Mutational analysis of a minibinder designed against MinC

The target is the septum site-determining protein MinC from a Syntrophomonadaceae bacterium.

Target sequence: MTLALPPTSRTTRERDAEGSDIIVKRTLRSGQKIIHDGSIVILGDVHESAEVIASKDIIVLGRLEGVVHAGCFGDLSSIVLALRLMPRQVRIADKISRPPSDSPPNENPEMAYVEDGSIYVREYRVPRSSRKRASN

Starting binder sequence: GDEDDEEDDDVEFDPNNLSNETVVRYFRRMKRILRGMRREAEAEGPSEAVAIAIVERGIRLLSRLKRRVRAQ

Backbone model:
Amino acid sequence: MTLALPPTSRTTRERDAEGSDIIVKRTLRSGQKIIHDGSIVILGDVHESAEVIASKDIIVLGRLEGVVHAGCFGDLSSIVLALRLMPRQVRIADKISRPPSDSPPNENPEMAYVEDGSIYVREYRVPRSSRKRASN
Amino acid sequence: GDEDDEEDDDVEFDPNNLSNETVVRYFRRMKRILRGMRREAEAEGPSEAVAIAIVERGIRLLSRLKRRVRAQ
């Protein structure tokens, strides 16, 4: 049971996230679940049947295909960011988005966030998607 | 650019090599992505204030975690 974390201070916007955040250095596979009171940064993928629940932000340096819930205690300022954002479901606070299963693949990083009571997704179009090849 | 912009960060994911140096490079890549989003939102004007604040929160998070990884 994770008790509701009292606000760290009256200056939460200015000093939030100061030390409870975790780094998960692995892929989450089917049936794995992480619940954390803080932000979660995952170095790996989140598979389709995996679940990530955080009281603040969720950042995935990989493919996010599972179910994620950022801001689970009601923090509407939380984000979900992934190198490939292909979730089965995204929740931020009390907002829910379930992308259509036939959505075309997107190879650009995307960030989900709440604005005006709805979840929006912003894409970063990588302007330099190719690297120079070394010539031998 | 700034100190970490657009260095060659074409790092292949290696589940057996999550050294602190590799993790720092991954965080640098994600921070670069967030800075790009911030630049686009800033160019679009004051209607994007929410997006800018949220991106800056993400940048601060990654900066703190990068420092923690380096201290290990």

All structures and binding changes come from a predictive model's assessment of each variant's interface, and none is measured.

The first mutant is Glu44Val/Leu61Arg. Binder Glu44 forms a salt bridge with target Arg122, and binder Leu61 lies against target Asp21 and Ser39. With these mutations, the complex is predicted to form less readily, so the starting design is retained. Arg61 gains salt bridges to target Asp21 and Asp57, but the bridges made by binder Glu44 and Arg64 disappear, losses that may outweigh the gain.

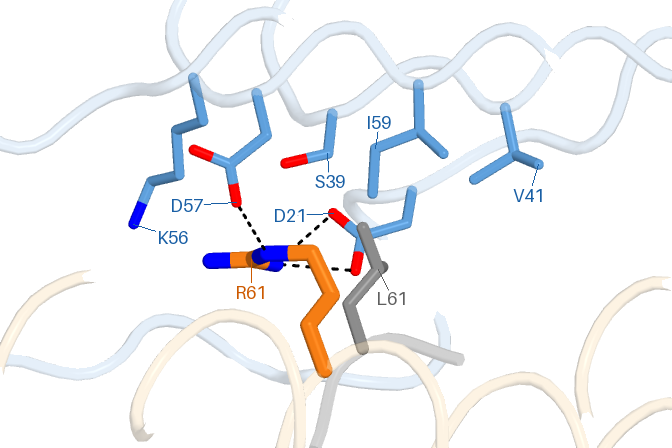
Leu61Arg near target Asp21, Ser39 and Asp57, with the old side chain gray, the new one orange and target residues blue. The close-ups each come from a single predicted structure, whose polar contacts are dashed; the description keeps to bonds found in a majority of the models.

Tyr26Met/Ala51Asp replaces residues that touch target Leu61 and Tyr113, respectively. The mutant is predicted to bind more strongly and becomes the best design so far. Met26 reaches both Leu43 and Leu61 of the target, Asp51 has no stable partner, and binder Glu40 gains a salt bridge to target Arg122. Flexible methionine may fit the leucines well, although neither mutation is tested alone.

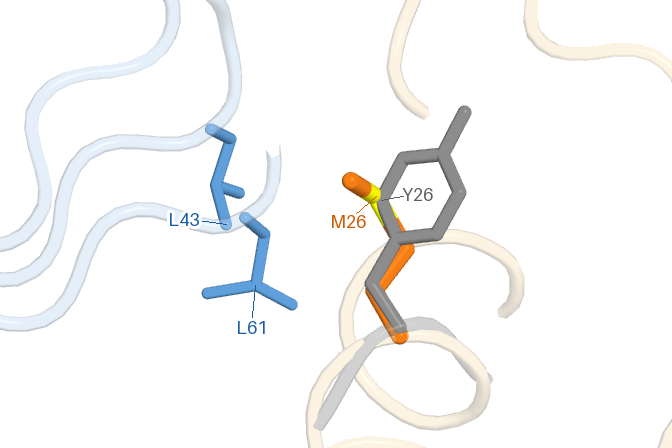
Tyr26Met beside target Leu43 and Leu61.

In Val23Glu/Met26Val/Gly36Phe, the original valine and methionine both contact target Leu43, while the glycine grazes target Tyr124. Predicted binding falls sharply, and the mutant is discarded. No reliable complex emerges, but a charge placed against leucine is one plausible cause.

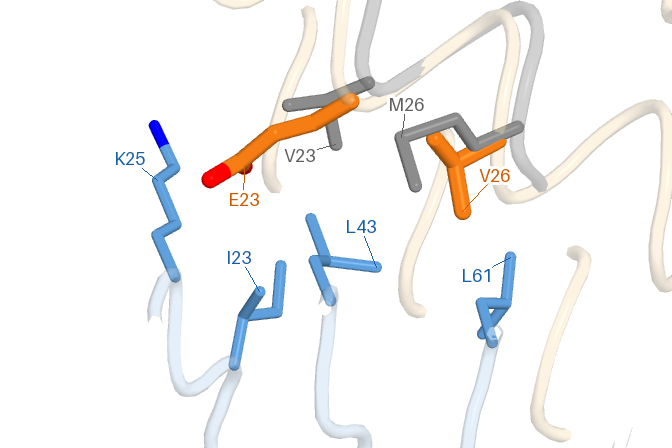
Val23Glu and Met26Val, overlaid on the earlier pose, with target Ile23, Lys25, Leu43 and Leu61.

Leu18Ala/Leu61His alters a loop leucine resting on target Lys25 and Leu43, and the second-helix leucine beside target Asp21 and Ser39. The complex is expected to form far less readily, and both leucines are kept. The binder cannot be placed with confidence. Lost hydrophobic contact at either site could be responsible.

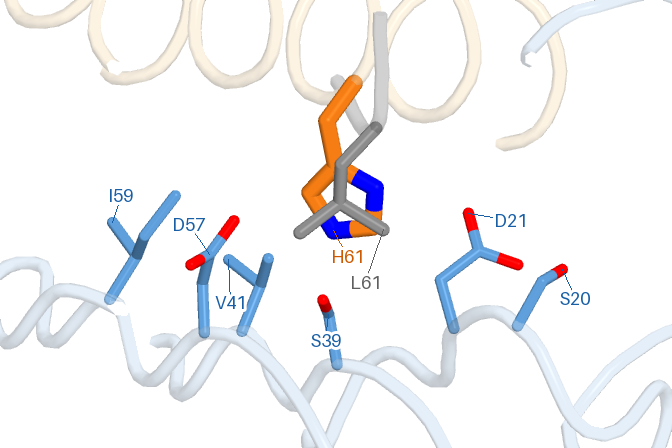
Leu61His among target Asp21, Ser39, Val41 and Asp57.

Asn20Leu/Val55Ala/Leu61Val changes binder Leu61 again, along with an asparagine skirting target Lys25 and a valine against target Met111. This mutant is predicted to bind far less strongly than the best design so far and is dropped. Its position on the target is uncertain, though the shorter side chains at 55 and 61 may leave the second helix poorly packed.

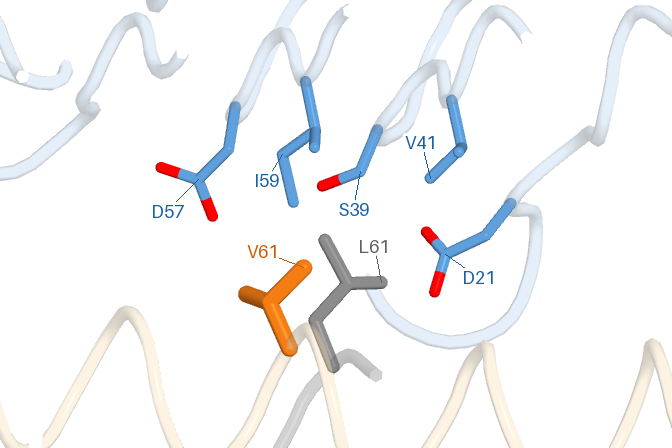
Leu61Val with target Asp21, Ser39, Val41 and Ile59.

Arg29Tyr/Glu40Val/Leu62Glu replaces an arginine against target Leu83, a glutamate paired with target Arg122 and a leucine against target Ile59. Modelled binding drops steeply, and nothing is carried forward. Without a dependable structure the cause is open, but a carboxylate facing isoleucine would probably be costly to bury.

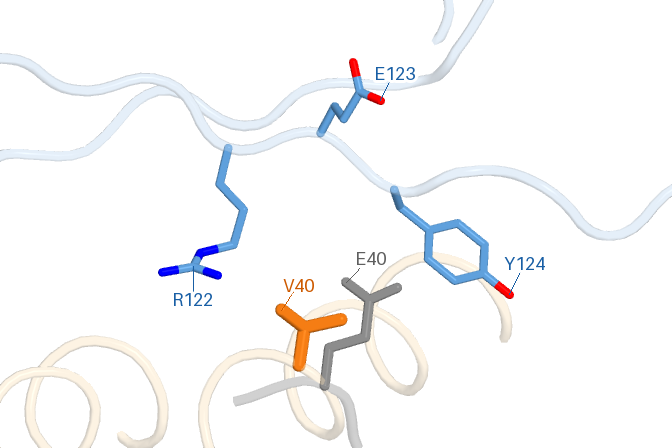
Glu40Val near target Arg122, Glu123 and Tyr124.

The next mutant is Phe27Tyr/Arg39Val/Arg57Leu. Phe27 sits on target Ile23 and Val41, Arg39 brushes target Tyr124, and Arg57 forms salt bridges with target Asp57 and Asp75 and a hydrogen bond with target Ser78. The complex is predicted to form much less readily, and the mutant is rejected. No trustworthy arrangement is found. Leucine cannot reproduce the polar network of Arg57, and the added hydroxyl at 27 may also suit its nonpolar surroundings poorly.

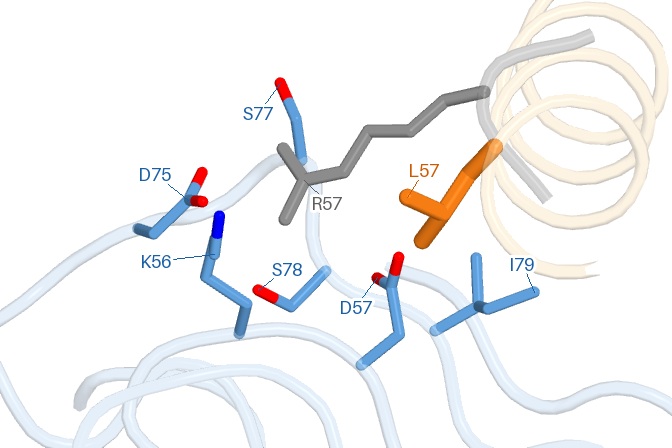
Arg57Leu, overlaid on the earlier pose, with target Asp57, Asp75, Ser77 and Ser78.

Ile54Arg changes a single second-helix residue, which lies against target Ser77, Ile79, Met111 and Tyr113. The mutant is computed to bind more strongly and becomes the best design so far. Arg54 keeps those contacts and adds a hydrogen bond to the backbone of target Ser77. Nearby, binder Asp51 gains a hydrogen bond to target Tyr113, while binder Glu40 loses its salt bridge. Arginine probably suits this site because its aliphatic stem preserves packing while its tip reaches a polar partner.

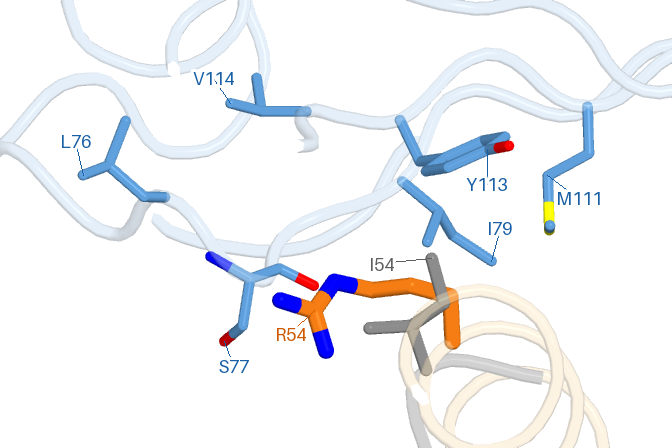
Ile54Arg among target Ser77, Ile79, Met111 and Tyr113.

In Pro15Glu/Asp51Tyr/Leu62Val, the proline has no lasting contact and the leucine touches target Ile59. Asp51 by now bonds with target Tyr113 and Arg122, but lies near the like charge of target Glu115. Predicted binding rises, and all three mutations join the best design so far. Tyr51 lies against target Met111, Tyr113 and Arg122, whereas Glu15 and Val62 make only marginal contact. Aromatic packing and relief of charge repulsion are likely contributors, though the tyrosine's effect is not isolated.

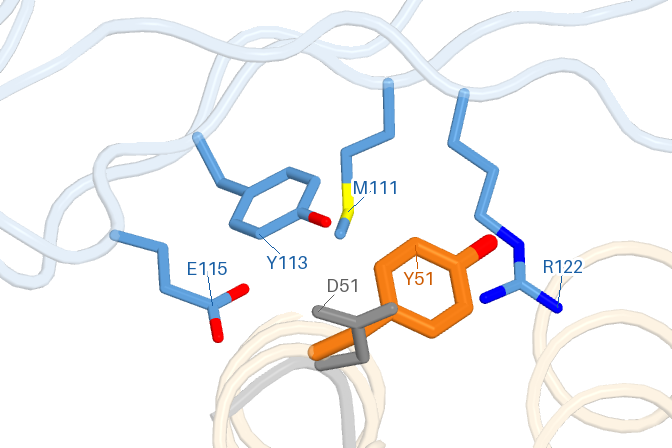
Asp51Tyr with target Met111, Tyr113, Glu115 and Arg122.

Leu18Phe/Arg29Lys replaces the loop leucine on target Lys25 and Leu43 and an arginine that now only grazes target Leu83. The complex is expected to form about as readily, so the design is unchanged. Phe18 keeps the leucine's partners and Lys29 has no persistent contact, suggesting that position 18 accepts another large hydrophobic residue.

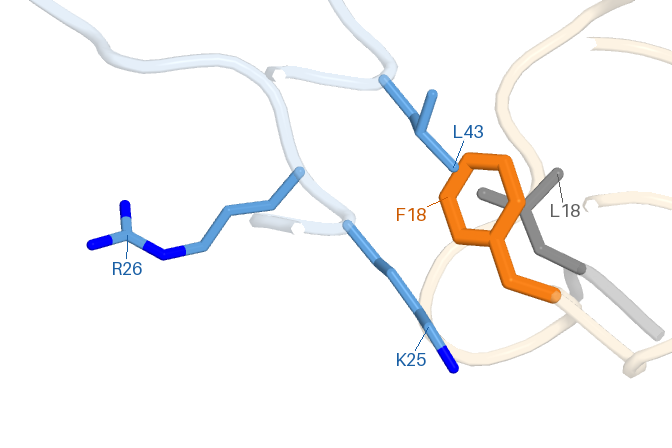
Leu18Phe beside target Lys25, Arg26 and Leu43.

Met30Gly/Val50Ile/Val55Ile removes a side chain nestled among target Ile59, Leu61, Leu81 and Leu83. It also enlarges Val50, against target Tyr113 and Glu115, and Val55, against target Met111. The mutant is predicted to bind about as strongly and is not adopted. Both isoleucines keep the valines' partners, but Gly30 loses nearly all of the methionine's packing. The contacts do not explain why this is tolerated.

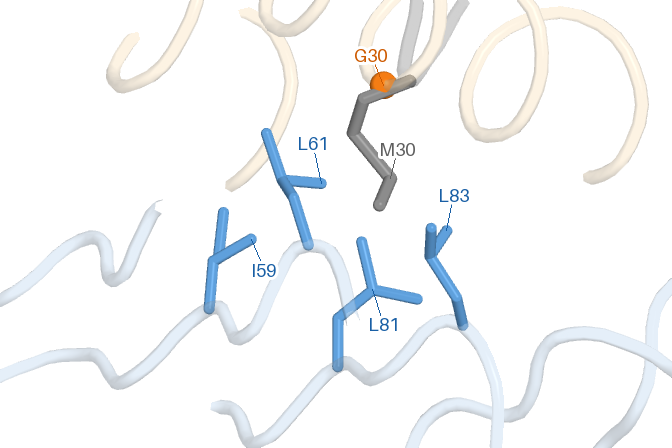
Met30Gly with target Ile59, Leu61, Leu81 and Leu83.

Val55Ile is then made alone, at the contact with target Met111. Computed binding stays about level, and valine remains. Ile55 touches the methionine only lightly, and binder Glu44 loses its salt bridge. The extra methyl group appears to offer nothing, so it is unlikely to have offset the removal of Met30 in the preceding mutant.

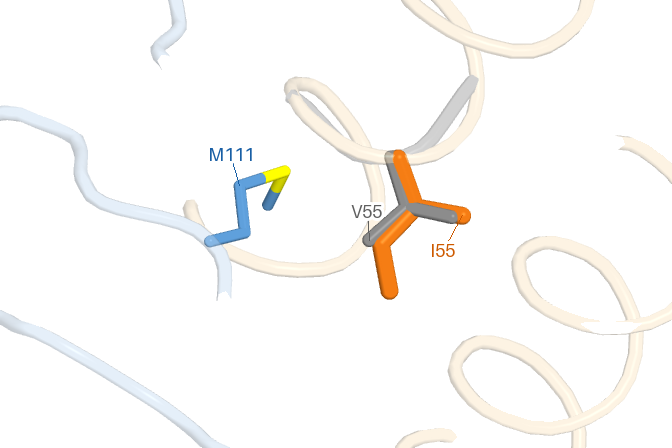
Val55Ile beside target Met111.

Glu44Leu/Val50Ser replaces the glutamate paired with target Arg122 and the valine on target Tyr113 and Glu115. The complex is predicted to form about as readily, and neither mutation is kept. Both new residues make little contact, while binder Arg54 gains a hydrogen bond to the backbone of target Val114. The Glu44 bridge thus seems dispensable, which points tentatively to Leu61Arg as the liability in the first mutant.

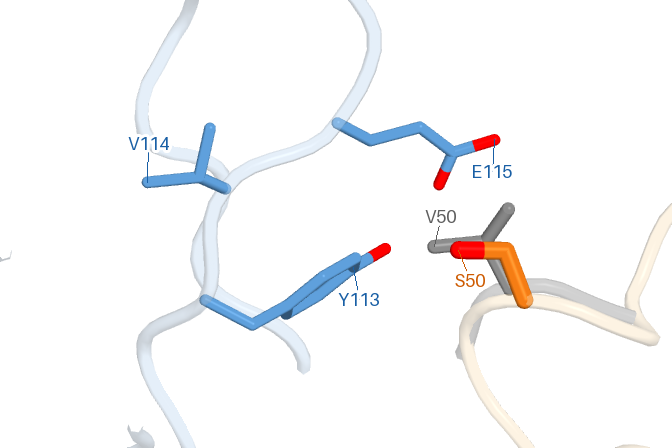
Val50Ser near target Tyr113, Val114 and Glu115.

In Met37Val/Ala41Glu/Tyr51Glu, the methionine rests on target Leu81 and Tyr124, the alanine skims target Arg122, and the tyrosine covers target Met111, Tyr113 and Arg122. The mutant is modelled as binding far less strongly and is set aside. No reliable structure shows why. Because an earlier design accommodates aspartate at 51, charge there is probably not the whole cause, and lost packing at both 37 and 51 may contribute.

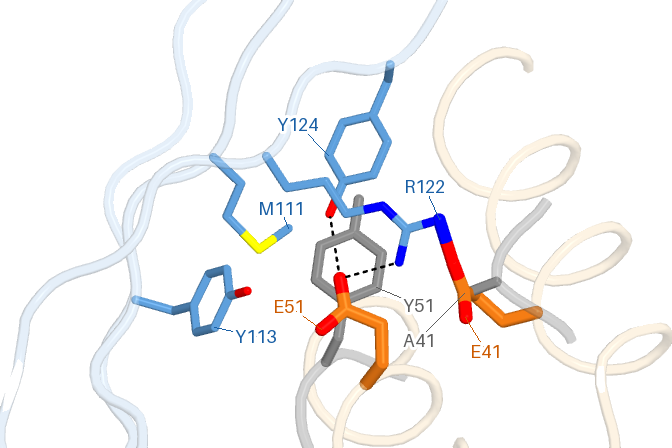
Tyr51Glu and Ala41Glu with target Met111, Tyr113, Arg122 and Tyr124.

Val50Ile, made alone, enlarges the residue against target Tyr113 and Glu115. Predicted binding is essentially unchanged, and valine is retained. Ile50 keeps only the glutamate contact, consistent with a peripheral position that tolerates several side chains.

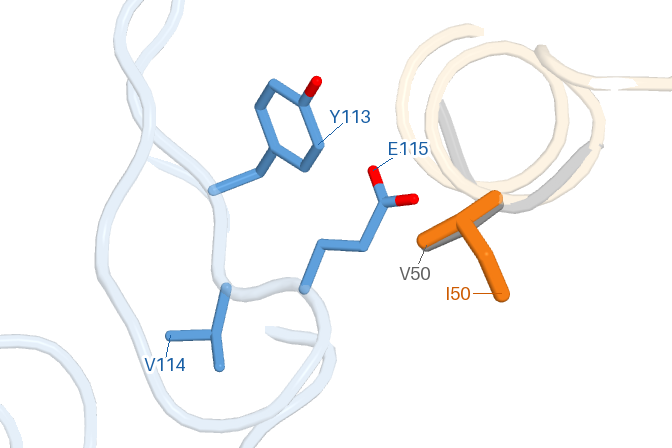
Val50Ile near target Tyr113, Val114 and Glu115.

Arg29Glu/Gly36Arg/Leu65Gln changes residues in slight contact with target Leu83 and Tyr124, respectively, and a leucine lying on target Ile23 and Val41. The complex is expected to form about as readily, and the best design so far stands. Glu29 has no steady partner, Arg36 meets target Tyr124, and Gln65 retains only target Ile23. The binder shifts, bringing its Phe27 against target Leu43 and Leu61, which may compensate for packing lost elsewhere.

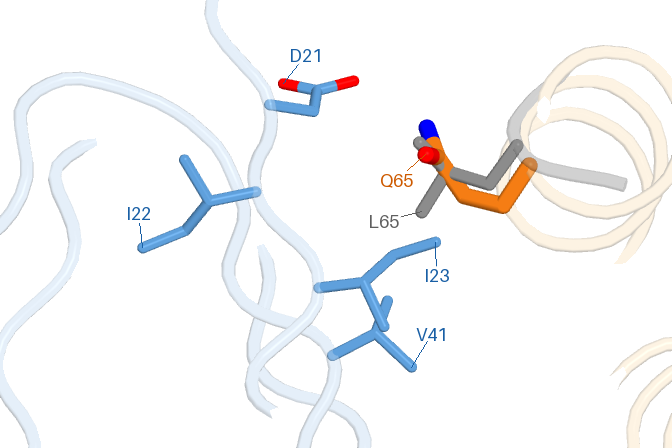
Leu65Gln with target Asp21, Ile22, Ile23 and Val41.

Leu18Phe/Met26Val alters two residues that share target Leu43 and also touch target Lys25 and Leu61, respectively. The mutant is predicted to bind about as strongly and is not taken forward. Both new residues lose target Leu43, while binder Phe27 gains target Leu61. Valine is tolerated at 26 here, so the earlier loss with Val23Glu/Met26Val/Gly36Phe more probably arises at 23 or 36.

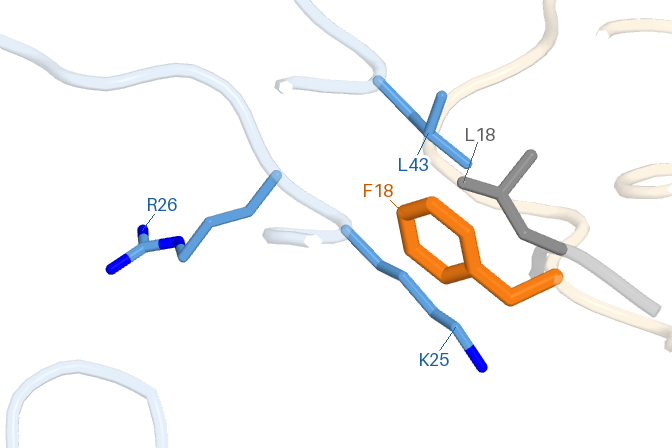
Leu18Phe near target Lys25, Arg26 and Leu43.

Leu34Glu/Glu40Trp replaces a first-helix leucine against target Leu81 and a glutamate at the fringe of target Arg122, Glu123 and Tyr124. Computed binding declines greatly, and the mutant is discarded. Its placement is unresolved, but either a charge on the hydrophobic face or the bulk of tryptophan could be at fault.

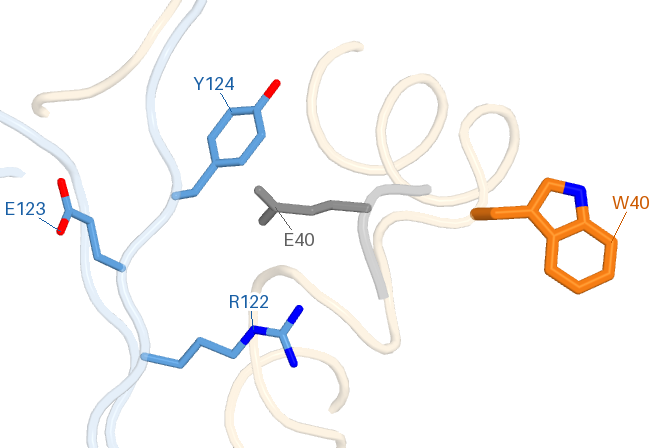
Glu40Trp, overlaid on the earlier pose, with target Arg122, Glu123 and Tyr124.

The best design overall carries Pro15Glu/Tyr26Met/Ala51Tyr/Ile54Arg/Leu62Val. It has a confidently modelled interface and is predicted to bind far more strongly than the starting design.

Final binder sequence: GDEDDEEDDDVEFDENNLSNETVVRMFRRMKRILRGMRREAEAEGPSEAVYIARVERGIRLVSRLKRRVRAQ

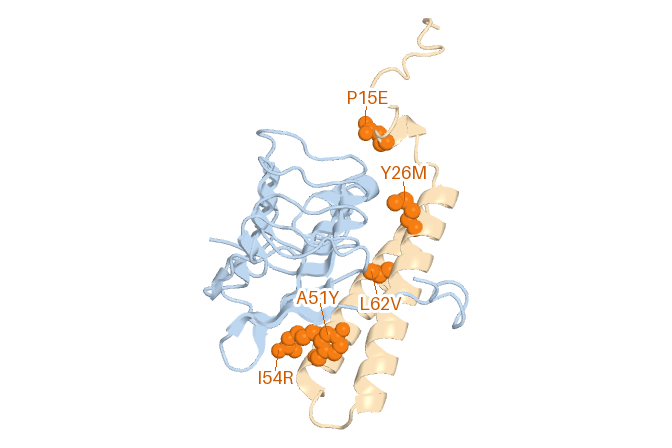
The final complex, with the target pale blue, the binder pale orange and side chains that differ from the start as orange spheres.

The predictions favor a binder that covers the hydrophobic strands of MinC with nonpolar side chains. Binder Leu18, Val23, Met26, Phe27, Met30, Leu34 and Met37 provide this surface, facing target Ile23, Val41, Leu43, Ile59, Leu61 and Leu81. On the second helix, the favored combination is an aromatic residue at 51 against target Met111 and Tyr113, arginine at 54 reaching target Ser77, arginine at 57 paired with target Asp57 and Asp75, and leucine at 61. Of these, only Arg54 is supported by a single mutation.

Binder positions 29, 44 and 50 appear permissive, and even Met30 and Leu65 can be replaced in some combinations. The predictions disfavor mutants that put glutamate at the nonpolar positions 23, 34 or 62, replace binder Arg57 or Leu61, or shorten the side chains at 18, 37 or 55, although each of these cautions rests on mutations made together with others.